An aspartate sits in a loop of a head decoration protein from Hyphomicrobiales, between a glycine and a glutamate. That acidic loop, a glycine-rich turn, a largely greasy helix and a short strand make up the site for a 113-residue nanobody.

Target sequence: MTTQTMGARDEEFILAELDGALSRSNATLKLGENLAAGTVLEDDGAGKLIACSGDLNTAGDELVTPVAGILCRTTDATDADTDVAILDATSAVKDDLVVYPTESTAGGEKVAVVASLLALGIKVR

Starting nanobody: DVQLQASGGGSVQAGGSLRLSCVASQNIELILLMGWYRQVPGSQRERVALIAREDTAYAGSVEGRFTISRDNAKNSIYLQMNNLKPEDSAVYYCRAVRRGPYWGQGTQVTVSS

Folding the sequences together gives this model.
Amino acid sequence: MTTQTMGARDEEFILAELDGALSRSNATLKLGENLAAGTVLEDDGAGKLIACSGDLNTAGDELVTPVAGILCRTTDATDADTDVAILDATSAVKDDLVVYPTESTAGGEKVAVVASLLALGIKVR
Amino acid sequence: DVQLQASGGGSVQAGGSLRLSCVASQNIELILLMGWYRQVPGSQRERVALIAREDTAYAGSVEGRFTISRDNAKNSIYLQMNNLKPEDSAVYYCRAVRRGPYWGQGTQVTVSS
């Protein structure tokens, strides 16, 4: 049992979700990631998840890689690919407990993430 | 297809205000991200402001002076432009980001010194 970090509590960011964990999926957090609960995730292109980069298209308004979901529990995958649960469907989350990608000087990354979350059915409140 | 109609441009002296409107042909609640862009002839379009539900982002050059908003009931977004400067002169376009290039026709904003 790994020691729990001093970050946000697991699942605290979730305000509402469908019964029976219908808003969640199982996924693989990629080797090398060490992420707090509430971190927004993207697919690395090979079916494993990493922290959302926030990289935007040329127009500056859409994520190059859409959001795959939000990490439900603080997870340390430093030494191995690690099975995780992600929130990826109809739900509501607390804005101040979601971990967004770092904003560039030009900005727009959070706005694009919020739109990508809405596309999954995840409302940010 | 989403059709966008921008209006509200015009001429104003520096320090003045204008409010741009953009009306969409479809329910904008289904259009998750919208925004305003501007272009001076010979330059690329510059992102001015974005809105996704309640979250907004602004270009540094307009932050504090411009406010983007949406009214889902009127299928519209707006750009309130205050304390206008000559460098704000451009054709302003609205855009809907939904699986394709949905742009409105531009509306000219001219700010004289």

All structures and binding effects here are computed estimates that no experiment has tested. Numbering runs straight along each chain, with no antibody scheme. Each variant makes one swap in the template, meaning the best design so far. The first template is the starting nanobody, which has no reliable modelled position on the target.

## Thr56Glu in CDR2

The binder's Thr56 has no assignable contacts yet. Is Thr56Glu a gain-of-affinity substitution?

Prediction: No, it reduces affinity.

The variant also lacks a dependable binding position, so contacts cannot explain the effect of the added negative charge.

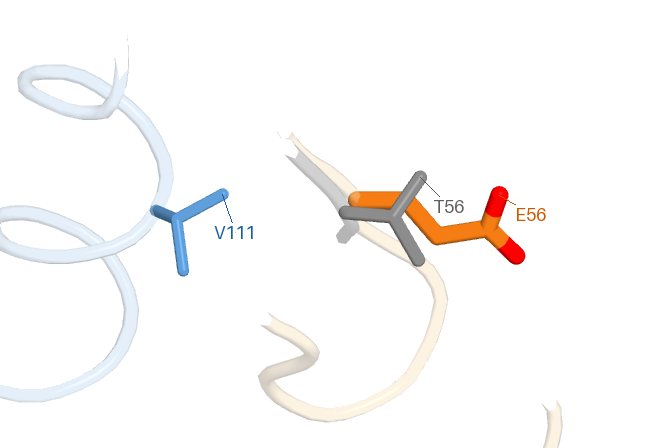
Thr56Glu near target Val111, with the old side chain gray, the new one orange and target residues blue. These views use one predicted model apiece and draw its polar contacts as dashes; the discussion ignores those that don't recur across predictions.

## Leu50Trp in CDR2

The partners of the binder's Leu50 are likewise unknown. How does Leu50Trp affect recognition of the target?

Prediction: Recognition suffers.

The placement remains uncertain. Tryptophan's rigid double ring may need more room than this position offers, and the template keeps leucine.

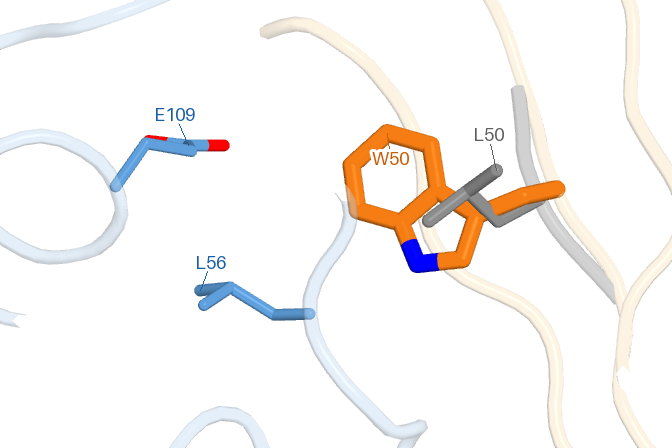
Leu50Trp with target Leu56 and Glu109, the old binder overlaid on the variant's pose.

## Ala52Ser in CDR2

The binder's Ala52, also without known partners, gains a hydroxyl. Does Ala52Ser bring stronger binding than the template's?

Prediction: No, binding weakens.

Neither design docks convincingly, so the cause stays open. Alanine remains.

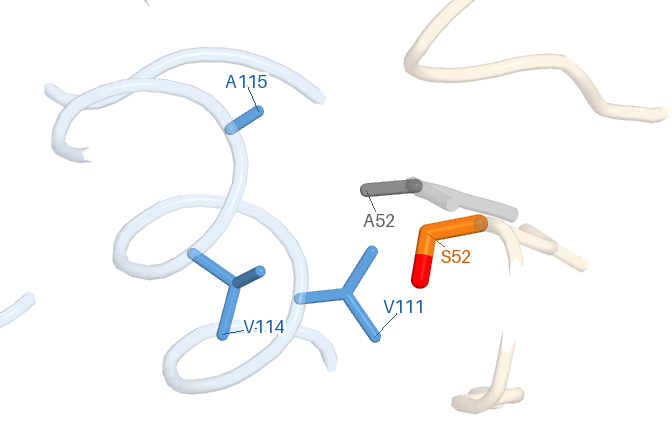
Ala52Ser beside target Val111, Val114 and Ala115.

## Asp55Met in CDR2

The binder's Asp55 is short and charged, with no established contacts, while methionine is long and nonpolar. Weaker or stronger: the binder with Asp55Met?

Prediction: Weaker.

No trustworthy interface emerges. Simply removing the charge does not appear to be enough.

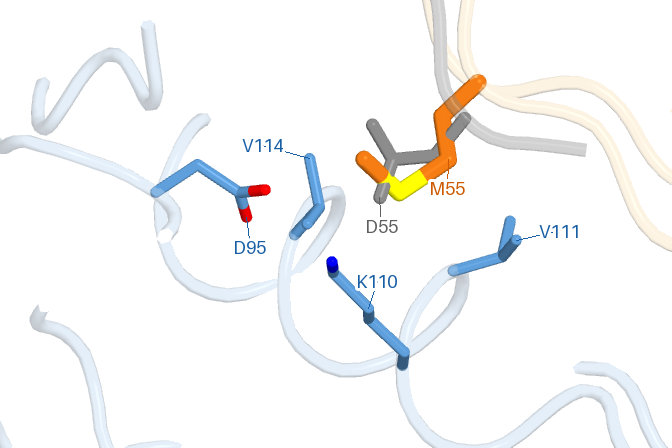
Asp55Met with target Asp95, Lys110, Val111 and Val114.

## Leu32Val in CDR1

What the binder's Leu32 touches is still unresolved. Would the Leu32Val variant bind better or worse than the template?

Prediction: Worse.

Valine is hydrophobic too but has less reach. That might matter, though there is no credible complex to check it against, and the starting design remains the template.

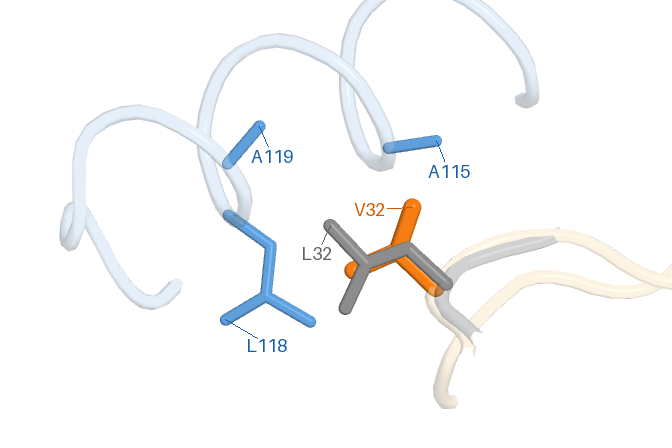
Leu32Val near target Ala115, Leu118 and Ala119.

## Asp55Thr in CDR2

The binder's Asp55, still without defined partners, now becomes a small, neutral, branched residue. Is Asp55Thr a gain-of-affinity substitution?

Prediction: Yes, affinity improves.

The nanobody takes up a definite position, with Thr55 resting against Lys110, Val111 and Val114 of the target's helix. Valines and a lysine's hydrocarbon stem are plausible company for an uncharged side chain. Since methionine fared poorly, compact shape probably matters as well. Thr55 joins the template.

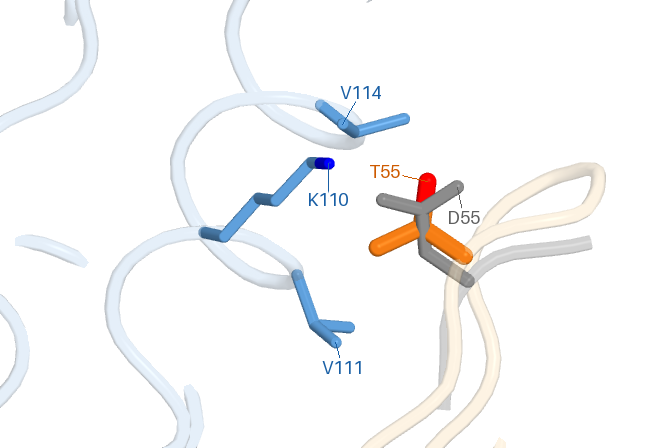
Asp55Thr beside target Lys110, Val111 and Val114.

## Pro101Ala in CDR3

The binder's Pro101 makes no lasting contact with the target. What does Pro101Ala do to recognition?

Prediction: Recognition improves greatly.

Ala101 has no consistent contact either, so this position's contacts do not explain the gain. Proline restricts the backbone, and removing it may let CDR3 adopt a more suitable shape. Ala101 is carried forward.

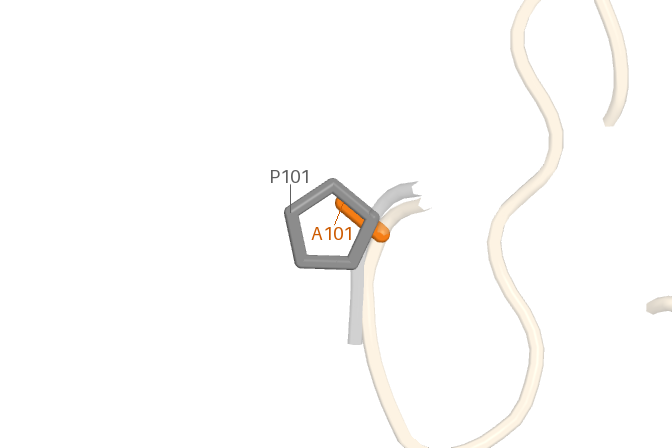
Pro101Ala, with no target residue close enough to draw.

## Thr56Val in CDR2

The binder's Thr56 now grazes target Val111. Does Thr56Val, which trades a hydroxyl for a methyl, strengthen binding?

Prediction: No, binding roughly matches the template's.

Val56 brushes the same residue just as lightly. So marginal a contact probably offers little reward for extra hydrophobicity, and threonine stays.

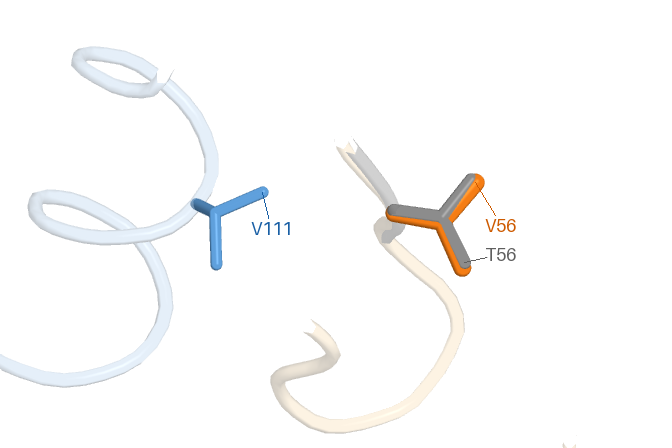
Thr56Val near target Val111.

## Ala57Pro in CDR2

The binder's Ala57 sits in faint contact with target Gly108 and Val111. Weaker or stronger: the binder with Ala57Pro?

Prediction: Much weaker.

The variant no longer docks reliably. Proline removes a backbone hydrogen-bond donor and limits the chain's angles, which may distort the stretch of CDR2 facing the helix. Alanine is retained.

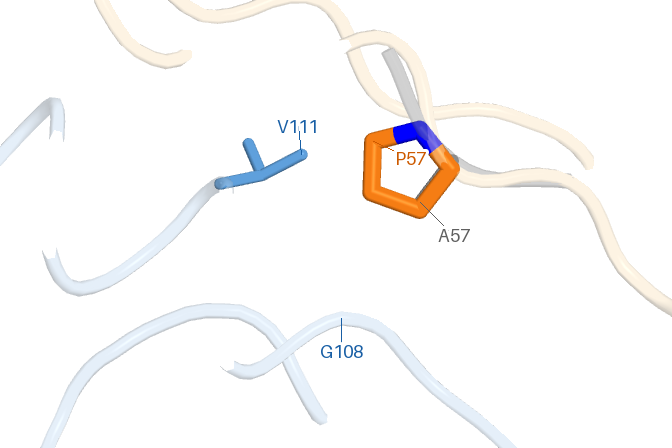
Ala57Pro with target Gly108 and Val111, the variant overlaid on the template's pose.

## Val97Ile in CDR3

The binder's Val97 lies against Glu62 in the target's acidic loop. Would the Val97Ile variant bind better or worse than the template?

Prediction: Better.

Ile97 keeps that contact and also reaches target Asp61. Even acidic residues have carbon atoms to lean on, and the extra methylene probably covers more of them. The template takes Ile97.

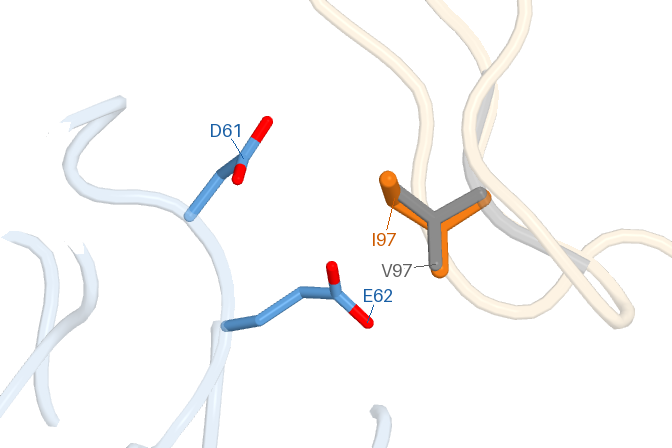
Val97Ile beside target Asp61 and Glu62.

## Leu50Tyr in CDR2

In the current template, the binder's Leu50 touches both target Asp61 and Val111, spanning loop and helix. Is Leu50Tyr a gain-of-affinity substitution?

Prediction: No, it sharply reduces affinity.

The model loses its clear binding position. Tryptophan also did worse than leucine, which suggests that the space between loop and helix is a poor fit for bulky aromatic rings. Leucine stays.

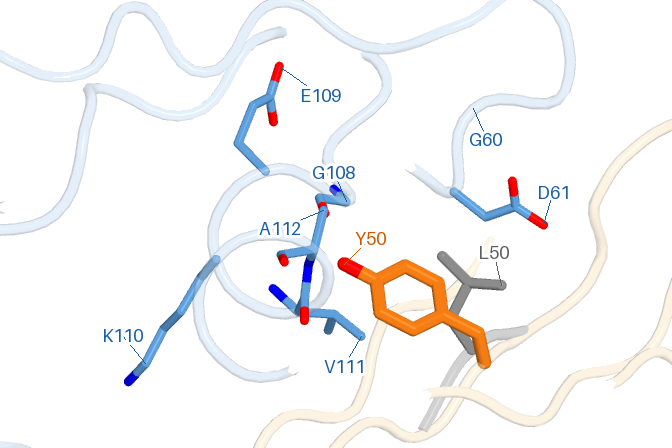
Leu50Tyr overlaid on the template's pose, among target residues including Asp61, Glu109 and Val111.

## Arg53Gln in CDR2

The binder's Arg53 rests on target Val114, Leu118 and Lys123 and hydrogen-bonds to the backbone of Val124. How does Arg53Gln change recognition?

Prediction: Recognition improves.

Gln53 keeps those contacts, packs against target Val124 too, and adds hydrogen bonds to the backbone of Val114 and Ile122. Its amide can both donate and accept, which probably suits the backbone groups where helix meets strand. Dropping a positive charge beside target Lys123 may also help. Gln53 enters the template.

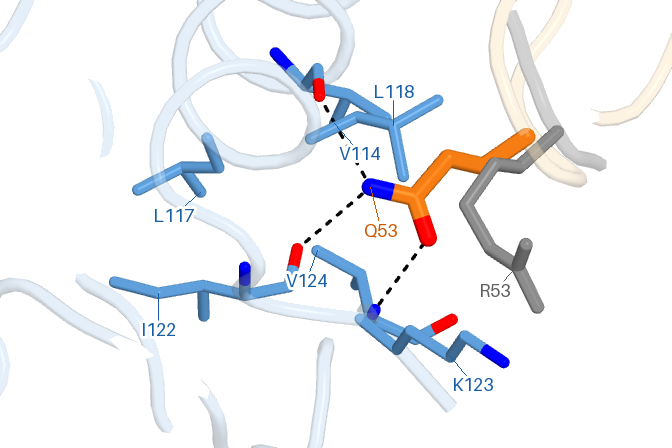
Arg53Gln with target Val114, Leu118, Ile122, Lys123 and Val124.

## Thr55Val in CDR2

The binder's Thr55 sits against target Lys110, Val111 and Val114. Does Thr55Val bring stronger binding?

Prediction: No, binding is about the same.

Val55 meets the same partners. The two side chains have nearly the same outline, so a compact, uncharged branch seems to count for more than the hydroxyl. The template keeps threonine.

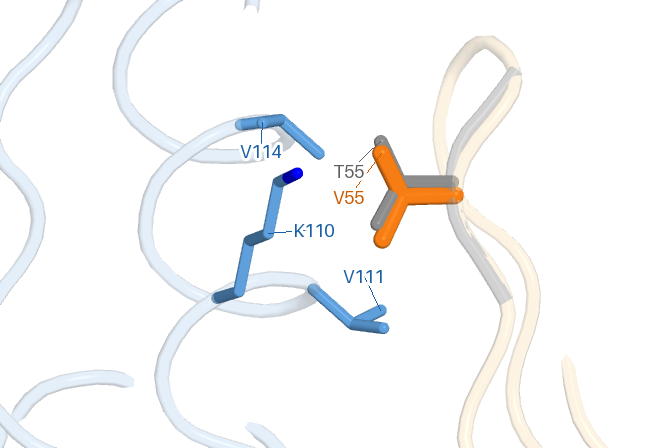
Thr55Val beside target Lys110, Val111 and Val114.

## Ala52Ser in a docked template

The binder's Ala52 now nestles against target Val114 and Ala115. Weaker or stronger: this template with Ala52Ser?

Prediction: Weaker.

Ser52 touches the same residues, but neighbouring Gln53 loses its hydrogen bonds to the backbone of target Val114 and Ile122, along with its packing on Lys123. A hydroxyl on this nonpolar patch may nudge the loop out of alignment. Alanine stays, as it did in the starting design.

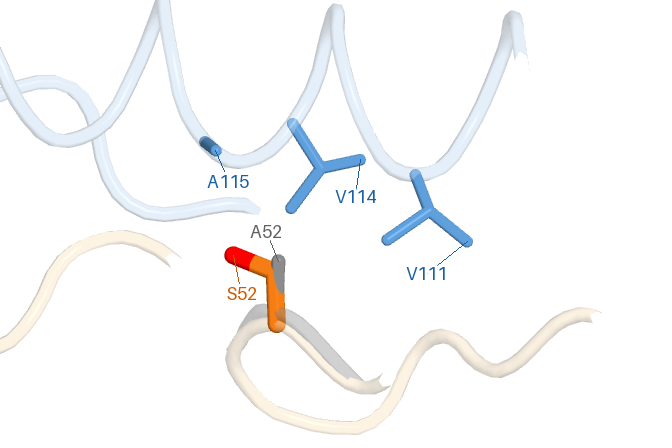
Ala52Ser with target Val111, Val114 and Ala115.

## Leu33Lys in CDR1

The binder's Leu33 contacts target Asp61, Val111 and Ala115. Would the Leu33Lys variant bind better or worse than the template?

Prediction: Far worse.

No dependable complex remains. Lysine might look like a partner for Asp61, but this position also faces the helix's nonpolar surface, and burying a charge there probably costs more than any pairing returns. Leucine is kept.

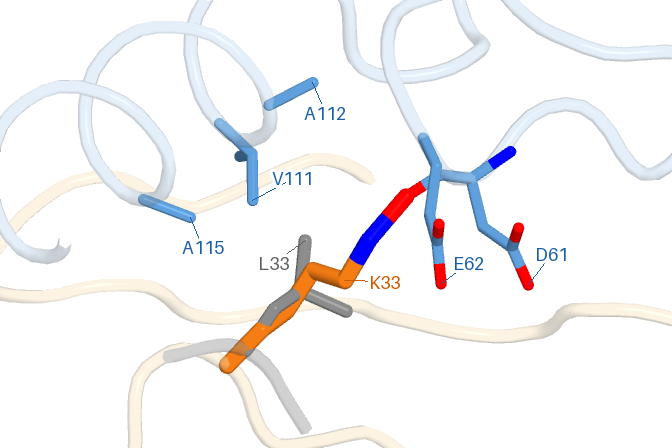
Leu33Lys among target Asp61, Glu62, Val111, Ala112 and Ala115.

## Leu32Gly in CDR1

The binder's Leu32 leans on target Leu118 and Ala119 at the end of the helix. Is Leu32Gly a gain-of-affinity substitution?

Prediction: No, it reduces affinity.

Gly32 only skims target Ala115 and Leu118. The binder's Ile97 regains a contact with Asp61 that the template no longer shows, but this does not make up the loss. Together with the valine result, this suggests that leucine's reach matters. Leu32 stays.

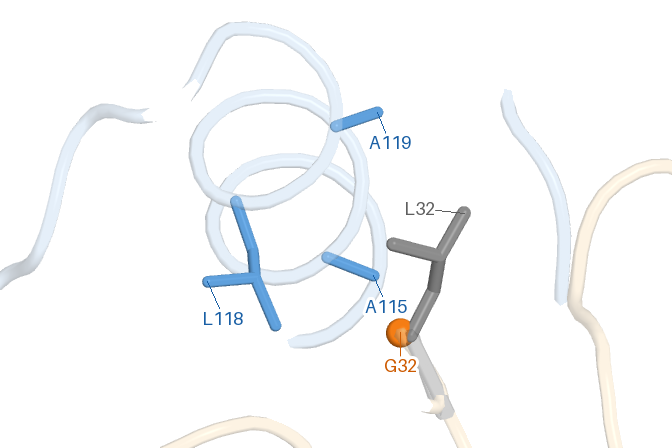
Leu32Gly near target Ala115, Leu118 and Ala119.

## The resulting nanobody

The best design overall is Arg53Gln + Asp55Thr + Val97Ile + Pro101Ala. It has a confidently modelled interface and is predicted to bind far better than the start.

Final sequence: DVQLQASGGGSVQAGGSLRLSCVASQNIELILLMGWYRQVPGSQRERVALIAQETTAYAGSVEGRFTISRDNAKNSIYLQMNNLKPEDSAVYYCRAIRRGAYWGQGTQVTVSS

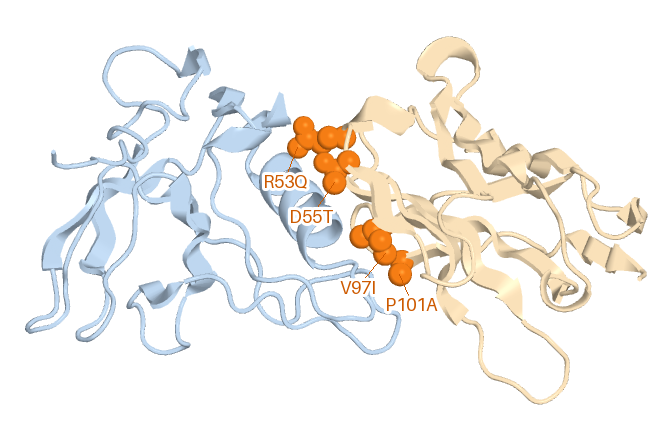
The whole final complex, with the target pale blue, the binder pale orange and side chains that differ from the start as orange spheres.

## What this target wants

Along the target's helix, the predictions favor closely fitted, uncharged side chains. The binder's Leu32 covers target Leu118 and Ala119, Ala52 fits against Val114 and Ala115, and Ala57 meets Val111. Position 55 does best with a small branched residue, threonine or valine. Where the helix gives way to the strand, glutamine at 53 is favored for its hydrogen bonds to the target's backbone.

At the acidic loop, target Asp61 is a hub. The binder's Leu33 and Leu50 span from it to the helix, Arg95 forms a salt bridge with it, and framework Tyr37 hydrogen-bonds to it and to the backbone of target Ala59. Framework Arg47 bonds to the backbone of target Gly60, Ala106 and Gly107. Those polar binder residues were never swapped, so their importance is inferred from contacts alone. In CDR3, the models prefer isoleucine at 97, against target Glu62, and alanine over proline at 101, away from the interface.

The predictions argue against bulky aromatics at binder position 50, lysine at 33, smaller side chains at 32, serine at 52 and proline at 57. On weaker evidence, from designs that never docked clearly, they also disfavor methionine at 55 and glutamate at 56.